# Mutating a minibinder against a CopG family transcriptional regulator

The target is a CopG family transcriptional regulator from Alphaproteobacteria.

Target sequence: MSRRPFAFALAGGFLALSSVAWAAEDNTITVYKSPWCGCCELWTEAVEAAGYKVAVHDMEDLSSIKAQAGIPDDMQACHTAVTGGDRKYIIEGHVPLEAVEKMLSERPDIRGIAVPGMPQGSLGMGDDPTAQYTVYTLGQNPADPPVPYLETGQ

Starting binder sequence: GAEKIARFLELDLEQFLYYNRQFLAAETREETEEYALAMNGFLSDRISSDPDLKARFSEPIRRLRRAIKRVLRETGDAAEVERVFERFYEEVLQ

Every structure described here, and every gain, loss or neutral effect, is a computational estimate rather than a measurement.

## Gln15→Met

What is Gln15→Met in the starting binder likely to do to binding?

Likely diminish it. The binder's Gln15, in helix 2, hydrogen-bonds to the backbone of target Met118. Methionine rests against target Gln120 but cannot make that bond, which may explain the decline. Binder Ser48 also loses its hydrogen bond to target Trp36. The starting design remains the parent sequence, the best so far and the basis for the next mutant.

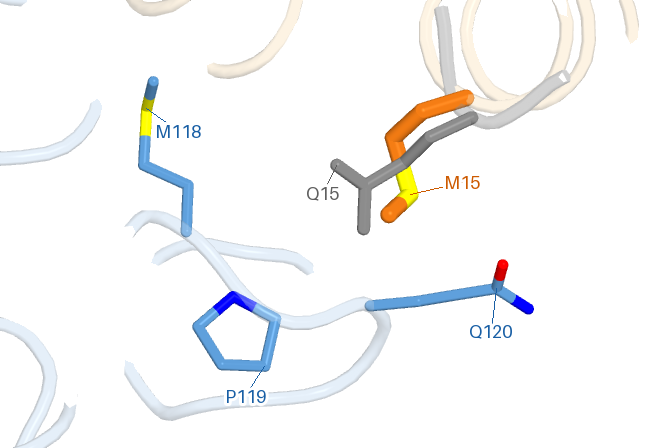
Gln15→Met, with the old side chain in gray, the new one in orange, and target Met118, Pro119 and Gln120 in blue. In every panel, a dashed line is a polar contact in that particular model; a bond that most other predictions lack is treated as absent in the text.

## Ala38→Ile

Is Ala38→Ile favourable or unfavourable for binding?

Strongly favourable, by prediction. Ala38, in the binder's helix 3, touches target Met125, while isoleucine reaches target Leu42 as well. The larger hydrophobic side chain probably fills the space between these nonpolar residues.

Elsewhere, binder Gln15 settles against target Gln120, and binder Glu33 comes near the like-charged target Glu41. The binder's Glu34 stops packing against target Gly126, and its Ser48 and Lys54 lose hydrogen bonds to the target. This mutant becomes the parent sequence.

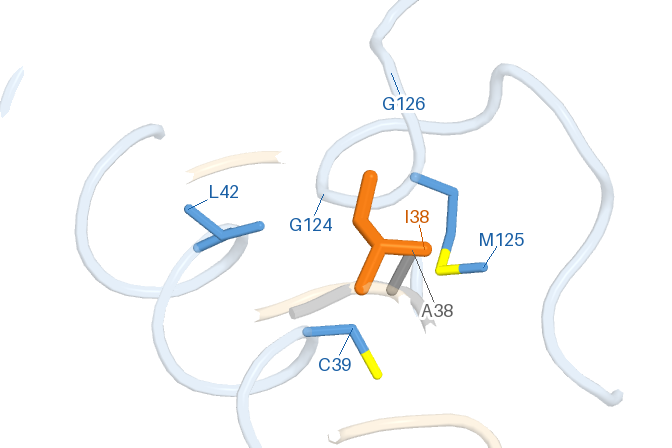
Ala38→Ile among target Cys39, Leu42 and Met125.

## Arg65→Tyr

Could Arg65→Tyr cost the binder some of its grip on the target?

No, the modelled grip tightens. Arg65, in helix 4, lies against target Trp36 and forms a salt bridge with target Glu41. Tyrosine keeps both partners, with a hydrogen bond replacing the salt bridge, and its aromatic ring may suit the tryptophan better. Binder Glu33 also ceases to sit close to target Glu41. The mutation is carried forward.

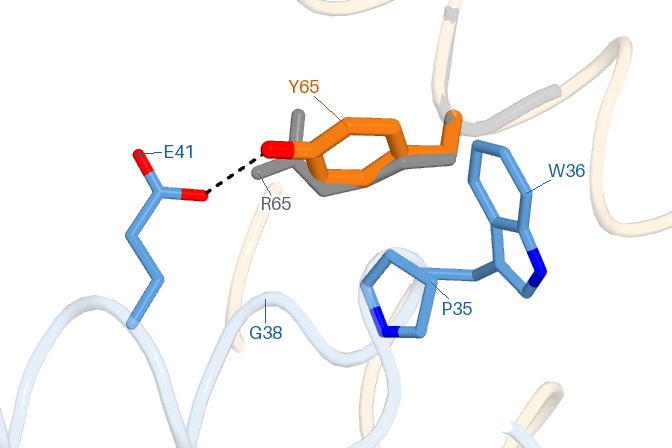
Arg65→Tyr beside target Trp36 and Glu41.

## Glu34→Gln, Phe42→Ile and Ser44→His

Compared with the parent sequence, does the mutant with Glu34→Gln, Phe42→Ile and Ser44→His have improved binding?

Yes, predicted binding improves. All three sit in helix 3. Where Ser44 only grazes target Trp36 and Cys37, histidine presses against both and hydrogen-bonds to target Ser34. Ile42 keeps phenylalanine's contacts with target Met118 and Met125, and position 34 stays peripheral. Binder Asn40 gains a hydrogen bond to the backbone of target Trp36.

His44 changes the contacts most visibly, but the gain cannot be assigned to any one mutation. All three enter the parent sequence.

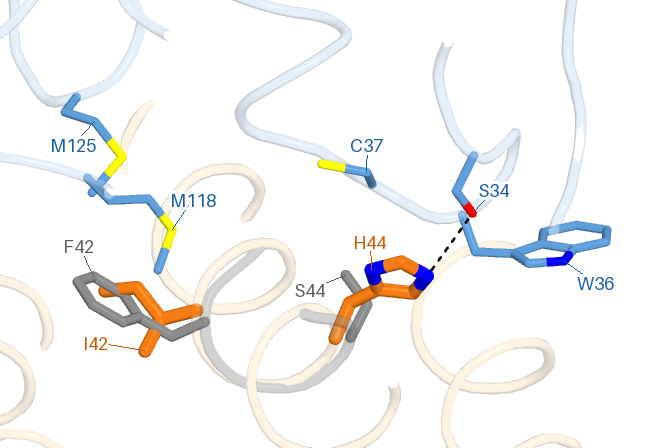
Phe42→Ile and Ser44→His with target Ser34, Trp36, Cys37, Met118 and Met125.

## Asn40→His

What does Asn40→His do to affinity for the target?

It lowers the computed affinity. Asn40, in helix 3, hydrogen-bonds to the target backbone at Trp36 and Gly38. Histidine keeps the Trp36 bond and leans on that residue, but loses the bond to Gly38. Its bulkier ring may fit poorly so near the target's main chain. Asn40 stays.

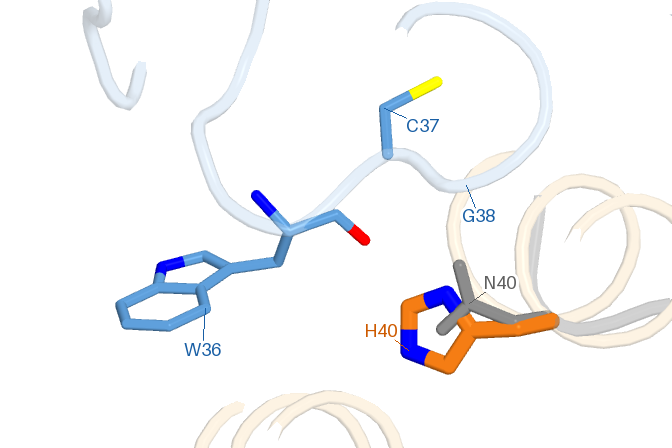
Asn40→His next to target Trp36, Cys37 and Gly38.

## Ile38→Ala, His44→Ser and Tyr65→Arg

Relative to the parent sequence, is the mutant with Ile38→Ala, His44→Ser and Tyr65→Arg a tighter or a looser binder?

Much looser, by prediction. Each position reverts to its starting residue. Ala38 no longer reaches target Leu42, Ser44 loses the bond to target Ser34 and most contact with Trp36 and Cys37, and Arg65 resumes its salt bridge with target Glu41. New contacts between binder Gln34 and target Gly126 do not compensate. The result agrees with the single mutations at 38 and 65, though it leaves the share of position 44 unknown. The parent sequence stands.

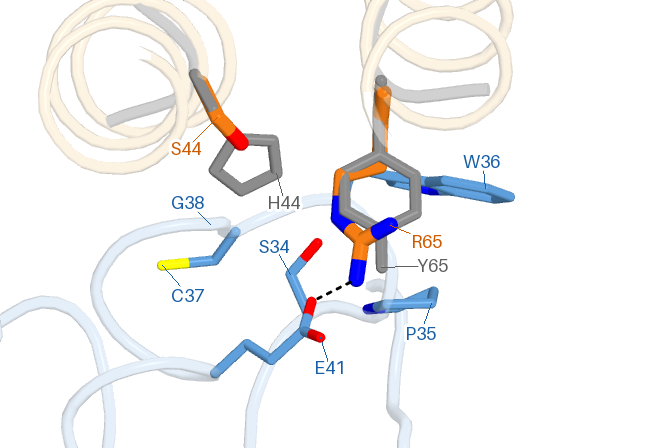
Tyr65→Arg and His44→Ser with target Ser34, Trp36, Cys37 and Glu41.

## His44→Leu

What is His44→Leu likely to do to binding?

Likely nothing. Leucine covers target Trp36 and Cys37 as histidine does, but makes no hydrogen bond to target Ser34. That bond therefore seems dispensable as long as the packing remains. The binder keeps His44.

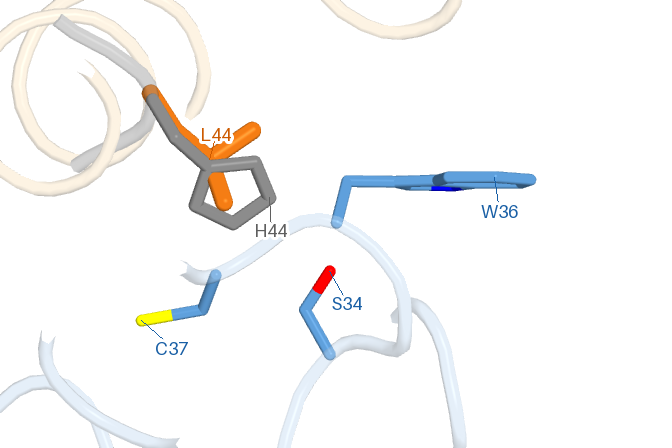
His44→Leu beside target Ser34, Trp36 and Cys37.

## Glu33→Arg, Gln34→Glu and Arg66→Leu

Are Glu33→Arg, Gln34→Glu and Arg66→Leu together favourable or unfavourable for binding?

Neither; the prediction looks neutral. In helix 3, Glu33 sits near the negative charge of target Glu41, whereas arginine forms salt bridges with target Glu41 and Glu45. Position 34 only brushes the target either way, and Leu66, in helix 4, retains arginine's contact with target Trp36. The improved charge pairing brings no net gain, perhaps because water competes for these charged groups. None of the mutations is kept.

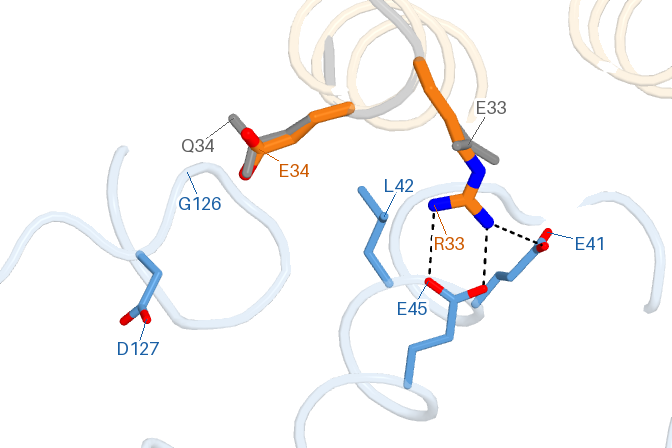
Glu33→Arg and Gln34→Glu with target Glu41, Leu42, Glu45 and Gly126.

## Gln34→Tyr, Lys54→Phe and Arg66→Lys

Could Gln34→Tyr, Lys54→Phe and Arg66→Lys cost the binder some grip?

No, the grip is expected to stay about as before. Tyr34 turns a glancing contact into packing against target Leu42 and Gly126, with a hydrogen bond to the Gly126 backbone. Phe54, like the lysine it replaces, scarcely reaches target Glu60, and Lys66 still meets target Trp36. Binder Asp45 also gains contact with target Cys78. The contacts do not explain why these additions bring no benefit, and the parent sequence is unchanged.

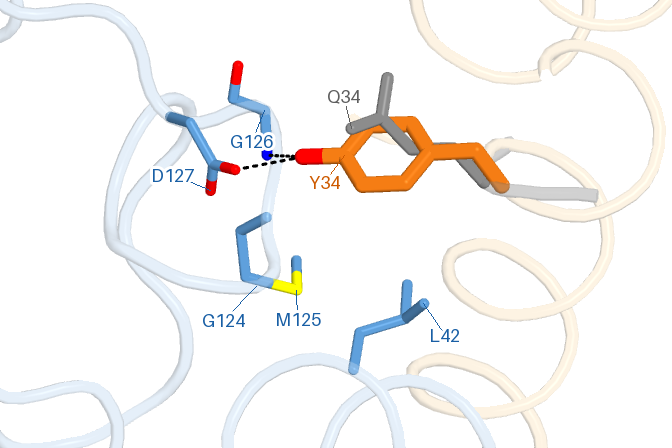
Gln34→Tyr near target Leu42, Met125 and Gly126.

## Arg62→Lys

Does the Arg62→Lys mutant bind better than the parent sequence?

No, predicted binding is on a par. From helix 4, either side chain rests on target Trp36 and forms a salt bridge with target Glu60. Both offer a long carbon chain with a positive tip, which probably makes them interchangeable here. Arg62 is retained.

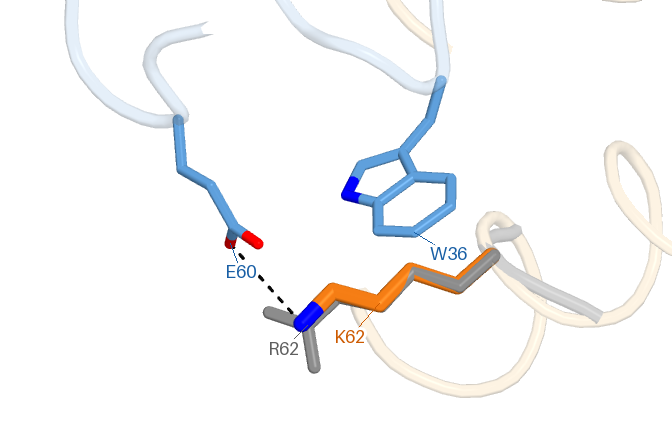
Arg62→Lys with target Trp36 and Glu60.

## His44→Tyr

What does His44→Tyr do to affinity?

It leaves the computed affinity essentially unchanged. Tyrosine reproduces histidine's hydrogen bond to target Ser34 and its contacts with Trp36 and Cys37, and adds packing against Ser34. Meanwhile, binder Asn40 loses its bond to the backbone of target Trp36. The site appears to accept several sizeable side chains equally well, and His44 stays.

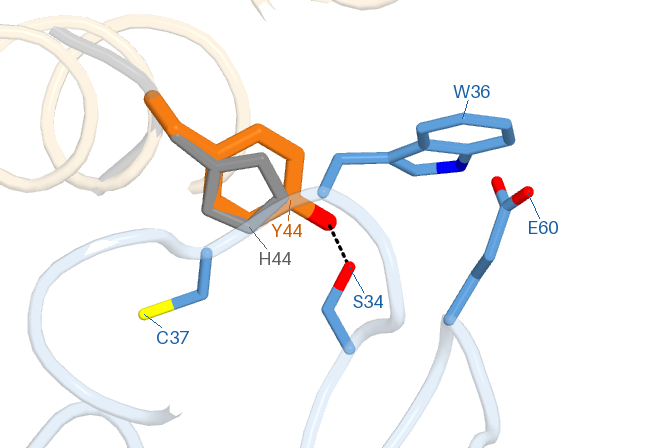
His44→Tyr among target Ser34, Trp36, Cys37 and Glu60.

## Tyr19→Asp

Is the Tyr19→Asp mutant a tighter or a looser binder than the parent sequence?

Neither; the modelled affinity is about the same. Tyr19, in helix 2, lies against target Gln120 and Met125 and hydrogen-bonds to the target backbone at Gly121 and Met125. Aspartate makes no lasting contact, and binder Asn40 loses its bond to target Trp36 as well. These losses would suggest a decline, so the contacts leave the result unexplained. Tyr19 is kept.

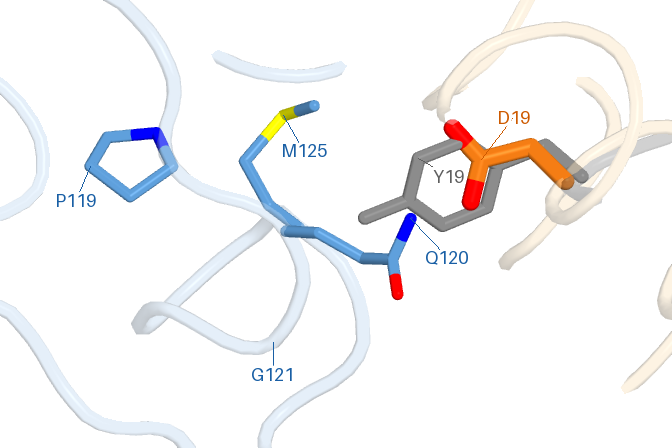
Tyr19→Asp with target Gln120, Gly121 and Met125.

## Arg66→Leu

What is Arg66→Leu alone likely to do to binding?

Likely very little. Both residues touch target Trp36, suggesting that this contact needs no positive charge. Binder Arg62 loses its salt bridge with target Glu60 at no evident cost. The parent sequence keeps Arg66.

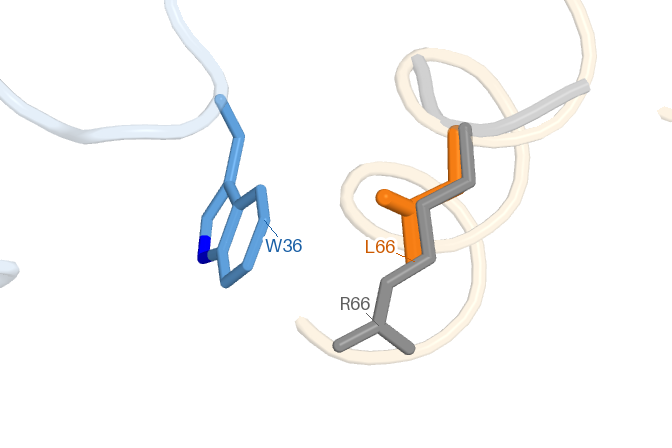
Arg66→Leu beside target Trp36.

## Glu33→Arg, Glu59→Gly and Val92→Leu

Is the combination of Glu33→Arg, Glu59→Gly and Val92→Leu favourable or unfavourable?

Neither; it is predicted to be neutral. Arg33 again replaces a like-charge pairing with salt bridges to target Glu41 and Glu45. Binder positions 59, in helix 4, and 92, in helix 5, have no consistent target contact before or after, and binder Asn40 loses its bond to target Trp36. Reversing the charge at 33 again shows no benefit, although the accompanying mutations could mask one. The mutant is set aside.

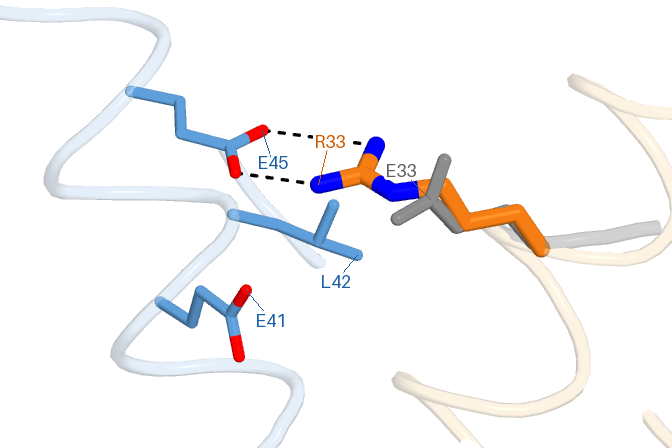
Glu33→Arg with target Glu41, Leu42 and Glu45.

## Tyr19→Phe, Asn40→Ser and Lys54→Arg

Could Tyr19→Phe, Asn40→Ser and Lys54→Arg loosen the binder's grip?

No, the predicted grip holds. Phe19 still lies against target Gln120 and Met125 but lacks the hydroxyl that bonds to the target backbone. Ser40 gives up asparagine's hydrogen bonds and only skims target Gly38, while Arg54 finds no stable partner. Since these losses are tolerated, the earlier decline with His40 may owe more to its bulk than to a missing bond. The parent sequence is unchanged.

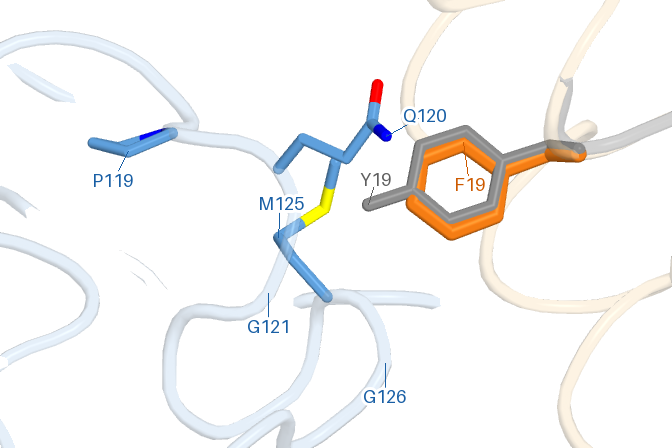
Tyr19→Phe near target Gln120, Gly121 and Met125.

## Gln15→His

Does Gln15→His improve binding over the parent sequence?

No, computed binding is comparable. Histidine preserves the hydrogen bond to the backbone of target Met118 and adds contact with target Gln120, while binder Glu33 is no longer close to target Glu41. Methionine also reaches Gln120, yet lacks the bond and fares worse in the starting design, so hydrogen bonding seems to be the useful feature here. Gln15 stays.

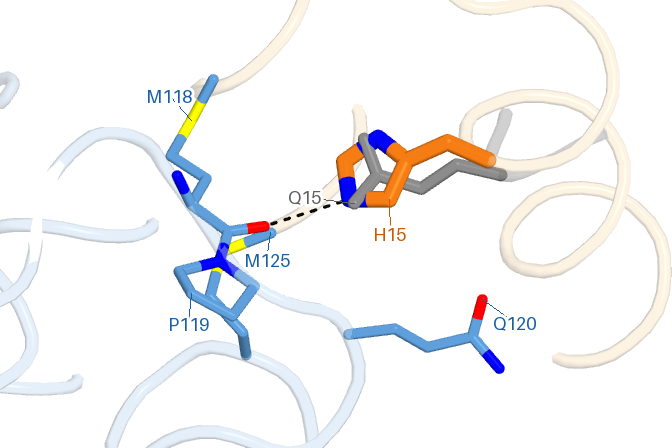
Gln15→His beside target Met118, Pro119 and Gln120.

## Leu37→Tyr

What does Leu37→Tyr do to affinity for the target?

It leaves the expected affinity about where it is. In helix 3, either residue sits against target Gly38 and Leu42. The hydrogen bond to target Cys39 joins the two backbones and survives the swap. Elsewhere, binder Glu33 trades proximity to target Glu41 for Glu45, and binder His44 stops packing against target Cys37. Leu37 is retained.

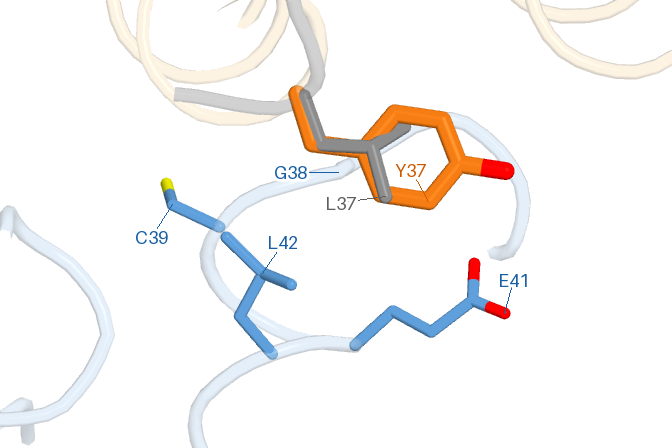
Leu37→Tyr with target Gly38, Cys39 and Leu42.

## What does this target want from a binder?

The best design overall carries Glu34→Gln, Ala38→Ile, Phe42→Ile, Ser44→His and Arg65→Tyr. It is predicted to bind far better than the starting design, and its interface is modelled with confidence.

Final binder sequence: GAEKIARFLELDLEQFLYYNRQFLAAETREETEQYALIMNGILHDRISSDPDLKARFSEPIRRLYRAIKRVLRETGDAAEVERVFERFYEEVLQ

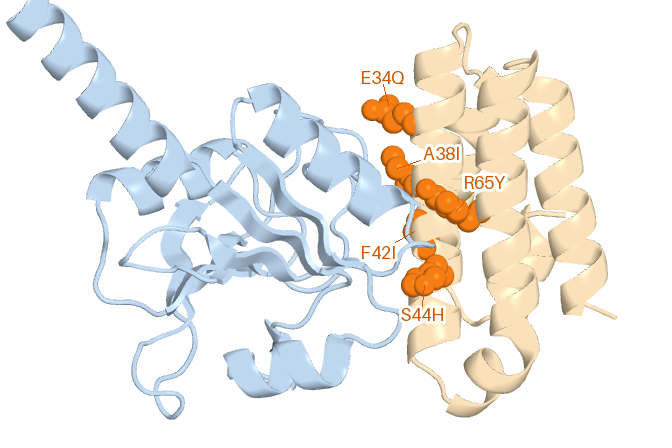
The whole final complex, with the target in pale blue, the binder in pale orange, and side chains that differ from the start as orange spheres.

The predictions favour covering two nonpolar areas of the target. The first, formed by Leu42, Met118 and Met125, meets the binder's helix 3. Isoleucine at binder position 38 gives the largest gain of any single mutation, alongside leucine or tyrosine at 37 and a hydrophobic residue at 42. The second centres on target Trp36. There the favoured binder has tyrosine at 65 and a sizeable side chain at 44, whether histidine, leucine or tyrosine. Arginine or lysine serves at 62, and position 66 accepts charged or nonpolar residues.

Among the binder's polar contacts, the predictions favour glutamine or histidine at 15, able to bond to the backbone of target Met118. Position 19 is tolerant despite its contacts, and mutants that add salt bridges at 33 or packing at 34 show no net gain. The choices to avoid, by these estimates, are methionine at 15, histidine at 40, a return to arginine at 65 and, above all, shrinking position 38 to alanine.